# Editing a minibinder against a worm thioredoxin domain

A loop phenylalanine is the landmark of this site on the thioredoxin domain of *Caenorhabditis elegans* thioredoxin-related transmembrane protein 2 homolog. A 93-residue minibinder met that ring and the neighbouring helix and strands with its helices 1 and 3.

Target sequence: QVTYFQGEQLFEELTRNRNTIWVIQFFTTWSPECRHTSPVFAELSQKFTLPNMKFGKLDIGRWAKEGERFRVNAHPMSRQLPTICVFKDAKEIARRPLVNDSRRA

Starting binder: MREGETESERDEREAERKARQILVFYEDLPDLLRVALDDDSTDAEFNRTVNYFQRKWTRILNSPRTDPDGKILARFFLRELREEREEWRRARQ

In silico complex, binder last:
């Protein structure tokens, strides 16, 4: 089951409940990749539910300030979306895609 | 196992491992979709991309070193790949 966070709710949840590992998809409604992966993310959440691991999403097109907080670039040219993060004990411990740097080659 | 580790700490470590594993598999989708959703992609580009992921995930599924969750993930993503092939063929008939 996927929790849809709004506004600052993700930040608040991460700081309030430190016992849950969160798998978070940051997305926008305009991104074709995000729309195509949304049902895949939902199915994964159903297959891989653990008591202490949950799945959530945040629309950073709608809540751009939260996108900045979590350092996720919603710009189409960045091609960062969807960005998936894992949070543990209020801290991000993993993210994909990892790095934005290889435009030059 | 770690000496002195509580049951809660072990559960958390196992959840972290699974979450990281899910994330590694899930990150491959954007690379596939960039080709599959691009109207300018050729059949050759699509097939090359799909065959790469088919081989990658099949190798994981068949490896004796892959844990049960990894096998479930590999099967899941191989099914998604099969569906992308069907969609591609229908769109291009």
């Amino acid at each position: 089951q996927v929790t849809y966070f709004q506004g600052e709710q993700l930040f608040e949840e991460l700081t309030r409940n430190r016992n849950t590992i969160w798998v978070i998809q940051f997305f926008t409604t305009w991104s074709p990749e995000c729309r195509h992966t949304s049902p895949v993310f939902a199915e994964l959440s159903q297959k891989f539910t653990l008591p202490n691991m949950k799945f959530g999403k945040l629309d950073i097109g709608r809540w751009a300030k939260e996108g900045e907080r979590f350092r996720v670039n919603a710009h189409p040219m960045s091609r960062q979306l969807p960005t998936i993060c894992v949070f543990k004990d209020a801290k991000e411990i993993a993210r994909r895609p990892l790095v934005n740097d290889s435009r030059r080659a | 196992m770690r000496e002195g580790e509580t049951e809660s700490e072990r559960d958390e470590r196992e959840a972290e491992r699974k979450a990281r594993q899910i994330l590694v598999f899930y990150e491959d989708l954007p690379d596939l979709l960039r080709v599959a959703l691009d109207d300018d992609s050729t059949d050759a580009e699509f097939n090359r991309t799909v065959n790469y992921f088919q081989r990658k995930w099949t190798r994981i599924l068949n490896s004796p070193r892959t844990d049960p969750d990894g096998k479930i993930l590999a099967r899941f993503f191989l099914r998604e790949l099969r569906e992308e092939r069907e969609e591609w063929r229908r769109a291009r008939q």

All structures and outcomes here were computed rather than measured. Each step edited the reference, meaning the best binder so far.

## 1. E16K

The predicted grip of the E16K variant loosened sharply, and the edit was dropped. On helix 1, E16 had formed a salt bridge with target K88 and rested against I93. Lysine only grazed target I21 and K88. Turning an attraction into a like-charge pairing probably explains the loss.

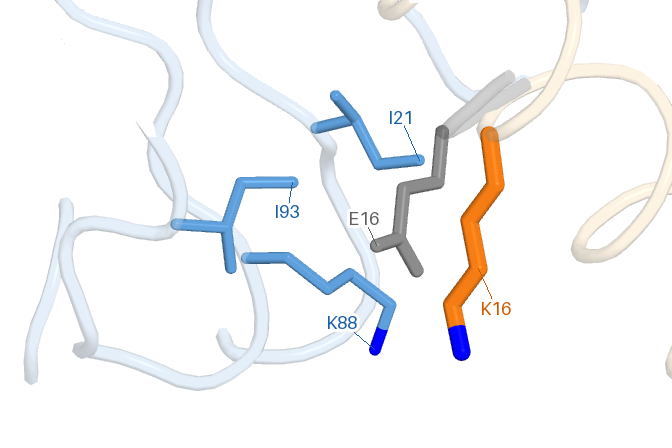
E16K beside target I21, K88 and I93, with the old side chain gray, the new one orange and target residues blue. The close-ups each come from a single predicted structure, whose polar contacts are dashed; the description keeps to bonds found in a majority of the models.

## 2. K18V/D69P

K18V/D69P yielded a binder predicted to grip more firmly, and it became the reference. On helix 1, valine kept lysine's contacts with target L50 and M53 and added F48, the loop phenylalanine. On helix 3, proline only brushed that ring, where aspartate had packed against it. Valine plausibly suited this greasy patch, but neither edit was tested alone.

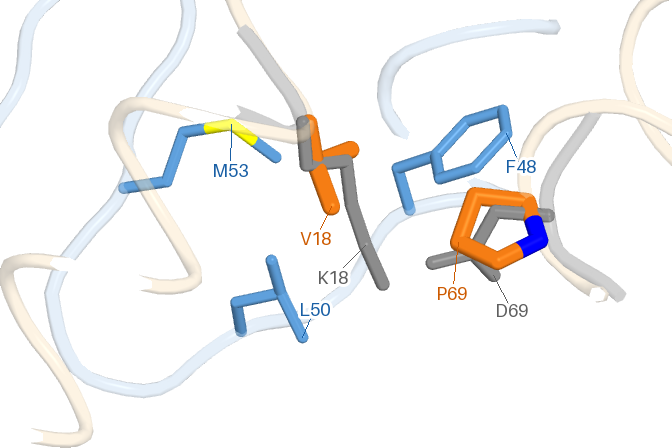
K18V/D69P with target F48, L50 and M53.

## 3. Y26M

With Y26M, predicted binding went up, and the edit joined the reference. The helix 1 tyrosine had hydrogen-bonded to target Q25 and the T37 backbone. Methionine gave up those bonds but stayed against target F41, L44 and I84 and reached V40. A flexible side chain may fit this largely hydrophobic pocket better than a rigid ring.

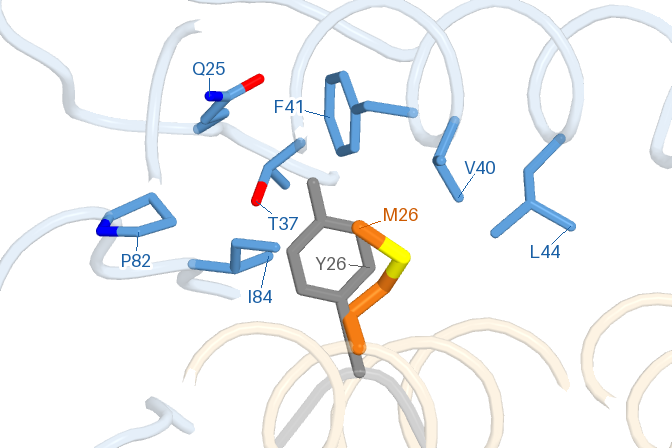
Y26M among target Q25, T37, V40, F41, L44, P82 and I84.

## 4. D11E

D11E brought no predicted change from the reference and was set aside. Both acids lay against target P51 from helix 1, so the extra methylene apparently found nothing useful on that loop.

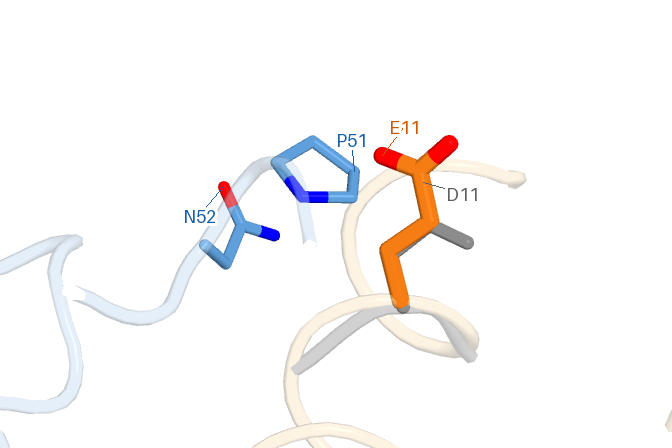
D11E beside target P51 and N52.

## 5. R34H/E80I

The modelled grip of R34H/E80I neither tightened nor loosened, so the reference stood. Histidine on helix 1 still touched target R79 while removing a positive charge near it and R104. Isoleucine on helix 3 replaced an acid near target E43 and contacted V40. Easing these apparent repulsions brought no net benefit.

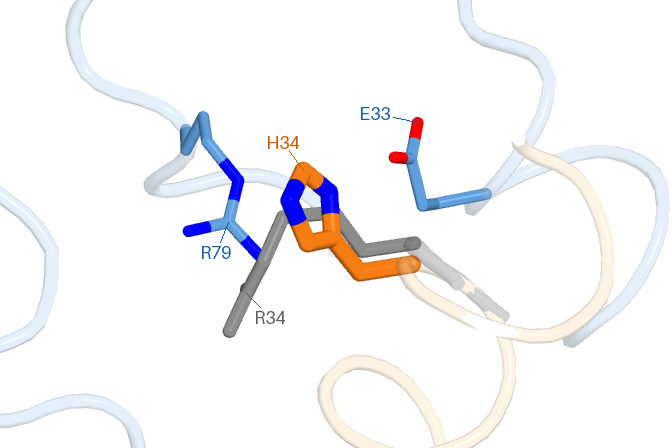
R34H with target E33 and R79.

## 6. R79Y

R79Y yielded a binder expected to grip just as firmly, and was not kept. The binder's helix 3 arginine had paired with target E43 while sitting near the positive K47. Tyrosine made no lasting contact, so losing an attraction and a repulsion may have evened out.

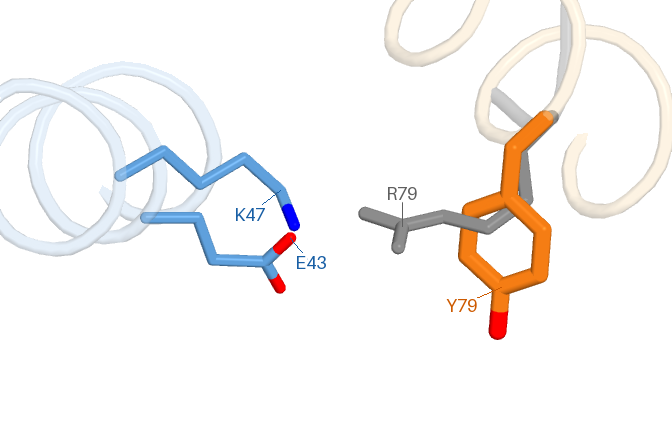
R79Y with target E43 and K47.

## 7. A19V/R34H

For A19V/R34H, computed binding went down, and both edits were discarded. A19 on helix 1 had touched target V86; valine also reached I21, V23 and M53, while binder V18 lost its contact with M53. Histidine gained a hydrogen bond to target R79. Crowding by valine seems plausible, since R34H was tolerated in step 5, though neither edit was isolated.

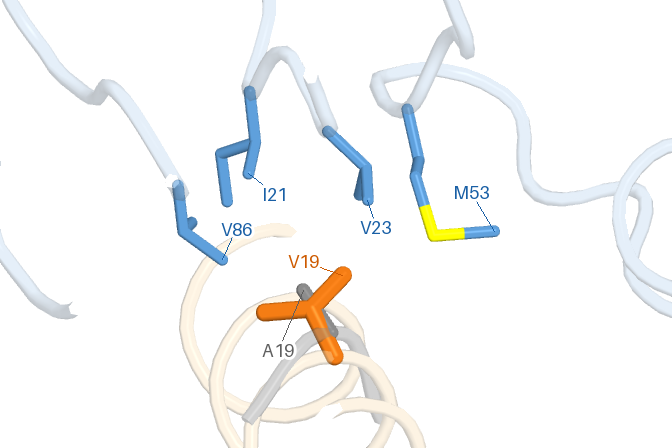
A19V among target I21, V23, M53 and V86.

## 8. S8V/E80Q

The prediction for S8V/E80Q was no change from the reference, which stayed in place. Valine on helix 1 skimmed target N52, as serine had. Glutamine removed the negative charge near target E43 but hardly engaged it or V40, again suggesting that this repulsion cost little.

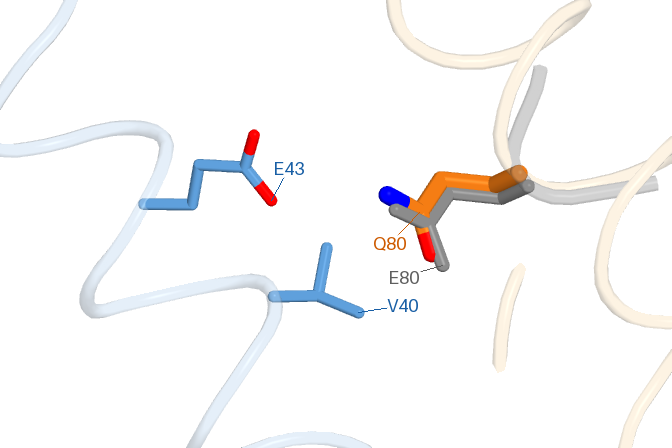
E80Q near target V40 and E43.

## 9. E12V

The predicted grip of E12V was neither tighter nor looser, and the edit was left behind. Glutamate on helix 1 had leaned on target K88, whereas valine met I21 and N52, apparently an even trade.

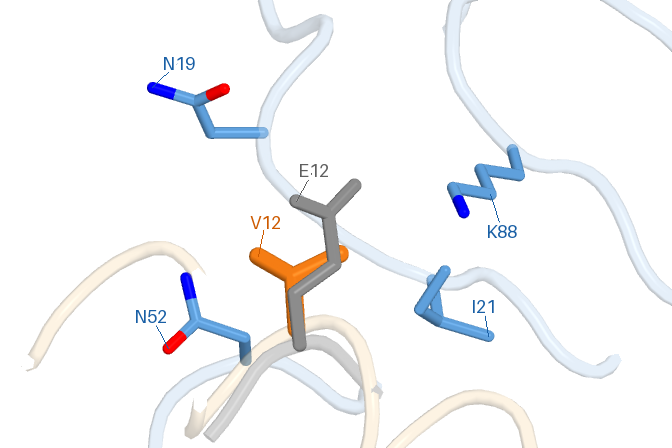
E12V with target N19, I21, N52 and K88.

## 10. S8H/D11H

S8H/D11H gave a binder modelled to hold on as firmly as the reference, which was retained. H8 reached target N19 and hydrogen-bonded to N52, which serine had only grazed. H11 kept the contact with target P51. The new polar bonds may merely have replaced bonds to water.

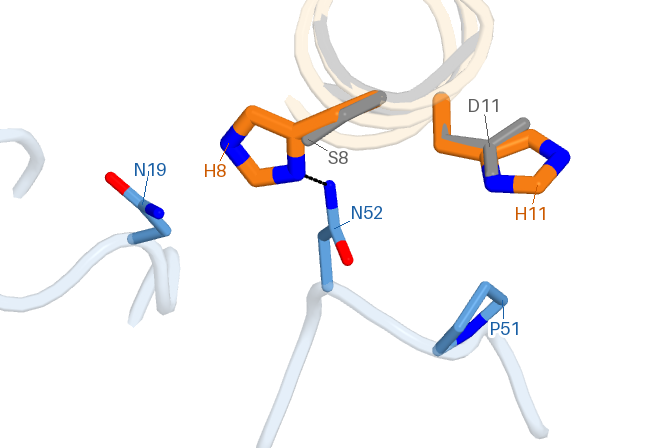
S8H/D11H beside target N19, P51 and N52.

## 11. L23D/E27Y

With L23D/E27Y, predicted binding fell steeply, and this helix 1 pair was rejected. L23 had covered target strand residues I84, V86, A94, R95 and R96. Aspartate formed salt bridges with target R96 and R103, but left the hydrophobic patch and sat near the acidic D101.

Tyrosine traded E27's salt bridges to target R96, R103 and R104 for local packing and a hydrogen bond to D101. Losing either the leucine's coverage or the glutamate's charge pairing could have been costly.

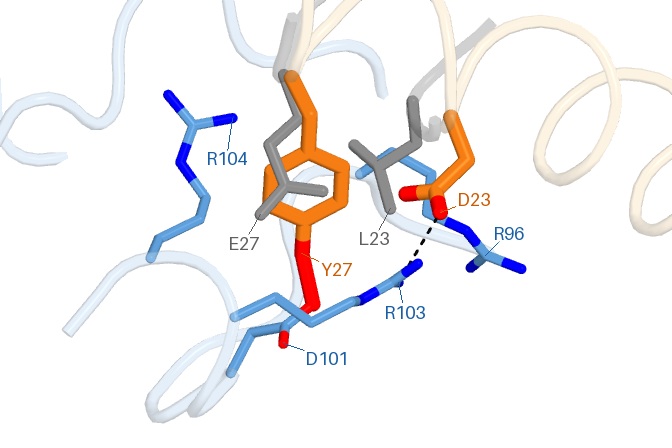
L23D/E27Y near target R96, D101, R103 and R104, with the old binder laid onto the new pose.

## 12. L33F

L33F registered no computed change from the reference and was not adopted. Leucine on helix 1 had touched target E33 and H36, while phenylalanine touched only H36. The extra bulk seemed to offer nothing here.

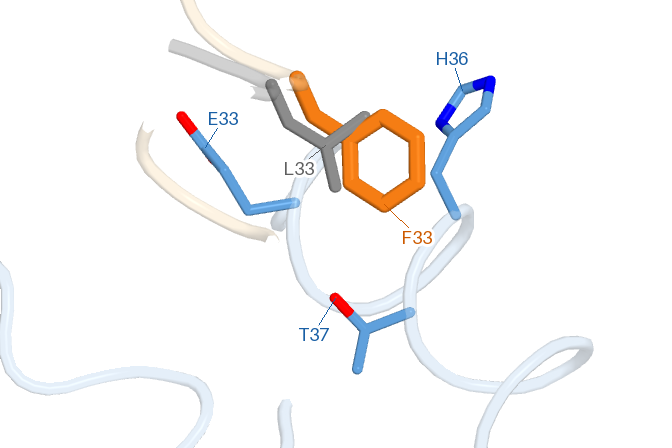
L33F beside target E33, H36 and T37.

## 13. M26W/F76W

The modelled grip of M26W/F76W loosened greatly, so the reference held. W26 lost methionine's contact with target V40 but added Q25, T37 and P82, including a hydrogen bond to the P82 backbone. On helix 3, W76 kept phenylalanine's target partners V40, E43, L44 and K47. The contacts alone don't explain the drop. An oversized ring at position 26 would fit step 3, but F76W may have contributed.

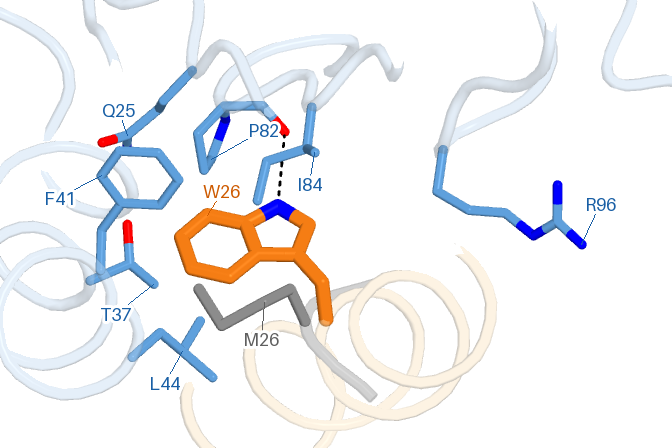
M26W among target Q25, T37, F41, L44, P82, I84 and R96.

## 14. L29I/I72K

L29I/I72K produced a binder with an equally firm predicted grip, and neither edit was kept. Isoleucine on helix 1 retained target V40 but lost T37. Lysine on helix 3 hydrogen-bonded to the target K47 backbone and still lay against F48, its aliphatic stem presumably standing in for isoleucine.

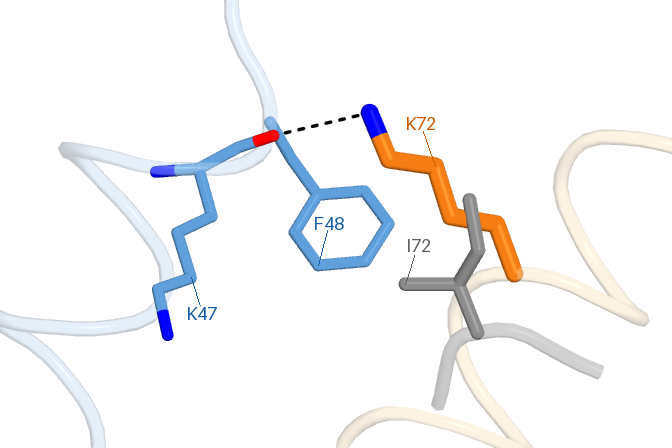
I72K with target K47 and F48.

## 15. D31W/E80M

For D31W/E80M, expected binding stayed put, as did the reference. Tryptophan on helix 1 gave up D31's salt bridge to target R104 and found no stable partner. Methionine removed the acid near target E43 and reached V40. The effects may have cancelled, or both may have been small.

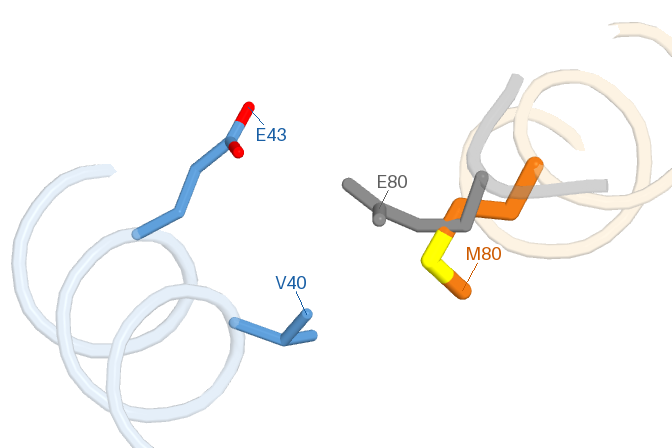
E80M near target V40 and E43.

## 16. L23M/F76D

L23M/F76D amounted to no predicted change from the reference and was passed over. Methionine preserved leucine's contacts on the target strands, consistent with a need for hydrophobic bulk there. Aspartate lost F76's packing on the target helix and sat near E43, but its new salt bridge to target K47 may have compensated.

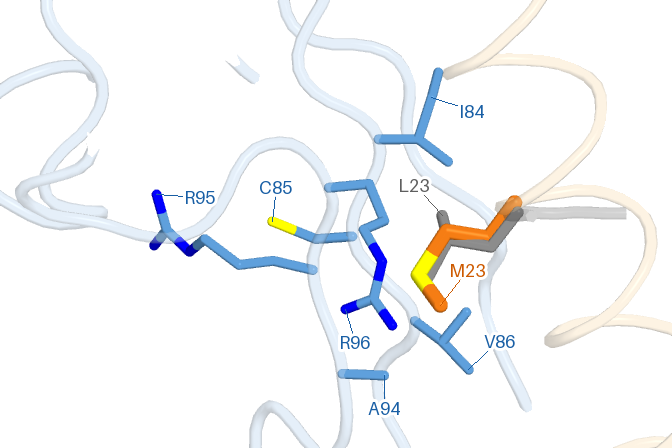
L23M against target I84, C85, V86, A94, R95 and R96.

## 17. E14R/P69D

The predicted grip of E14R/P69D tightened, making it the reference. Arginine on helix 1 only brushed target L50, as glutamate had, and the restored D69 rested on target F48, as proline did by then. These contacts don't explain the gain, and neither edit can take sole credit.

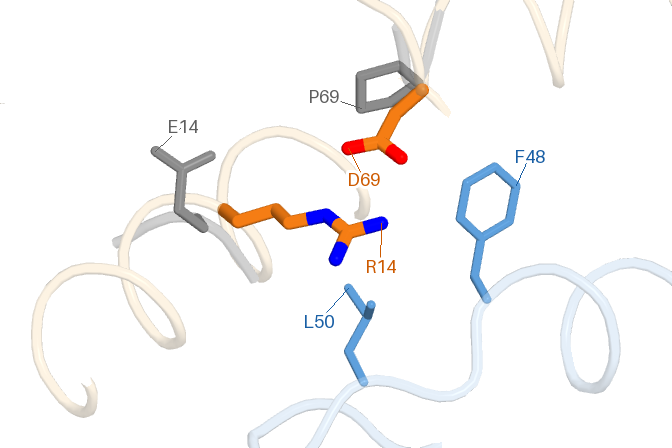
E14R/P69D with target F48 and L50.

## 18. L73D

L73D yielded a binder predicted to grip far less firmly, and was dropped. Leucine on helix 3 had sat against target F48, whereas aspartate made no sustained contact. Binder F25 also lost target V40 and L44. A charge in this hydrophobic cluster probably disturbed packing beyond its own position.

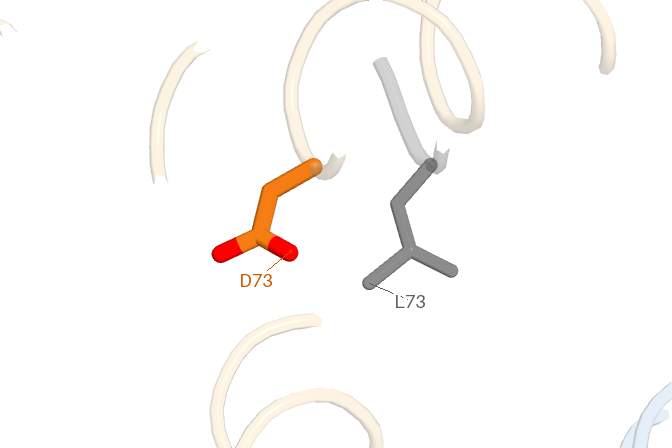
L73D, with the old binder laid onto the new pose and no target residue close enough to draw.

## The best design and what this target wants

The best design came from step 17. It carried E14R/K18V/Y26M relative to the start and ranked far above it, with a confidently predicted interface.

Final binder: MREGETESERDERRAERVARQILVFMEDLPDLLRVALDDDSTDAEFNRTVNYFQRKWTRILNSPRTDPDGKILARFFLRELREEREEWRRARQ

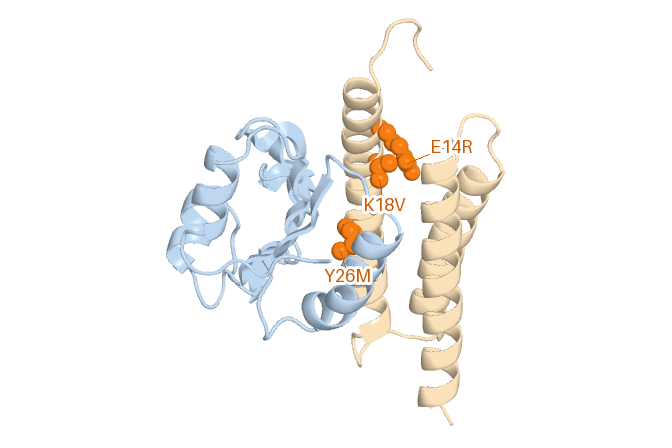
The final complex, with the target pale blue, the binder pale orange and side chains that differ from the start as orange spheres.

The predictions favored a hydrophobic face of moderately sized side chains. On the binder, that meant methionine at 26 against target F41, L44 and I84, and leucine or methionine at 23 over the strands. Target F48 called for leucine at binder position 73 and probably valine at 18.

Around that face, they favored an acid at 16 opposite target K88, and possibly another at 27 opposite target R96. The edits tried at binder positions 8, 11, 12, 33, 79 and 80 made little difference.

The clearest things to avoid were lysine at 16 and aspartate at 73. Paired edits also cast suspicion on valine at 19, aspartate at 23 and tryptophan at 26, even though each made new contacts.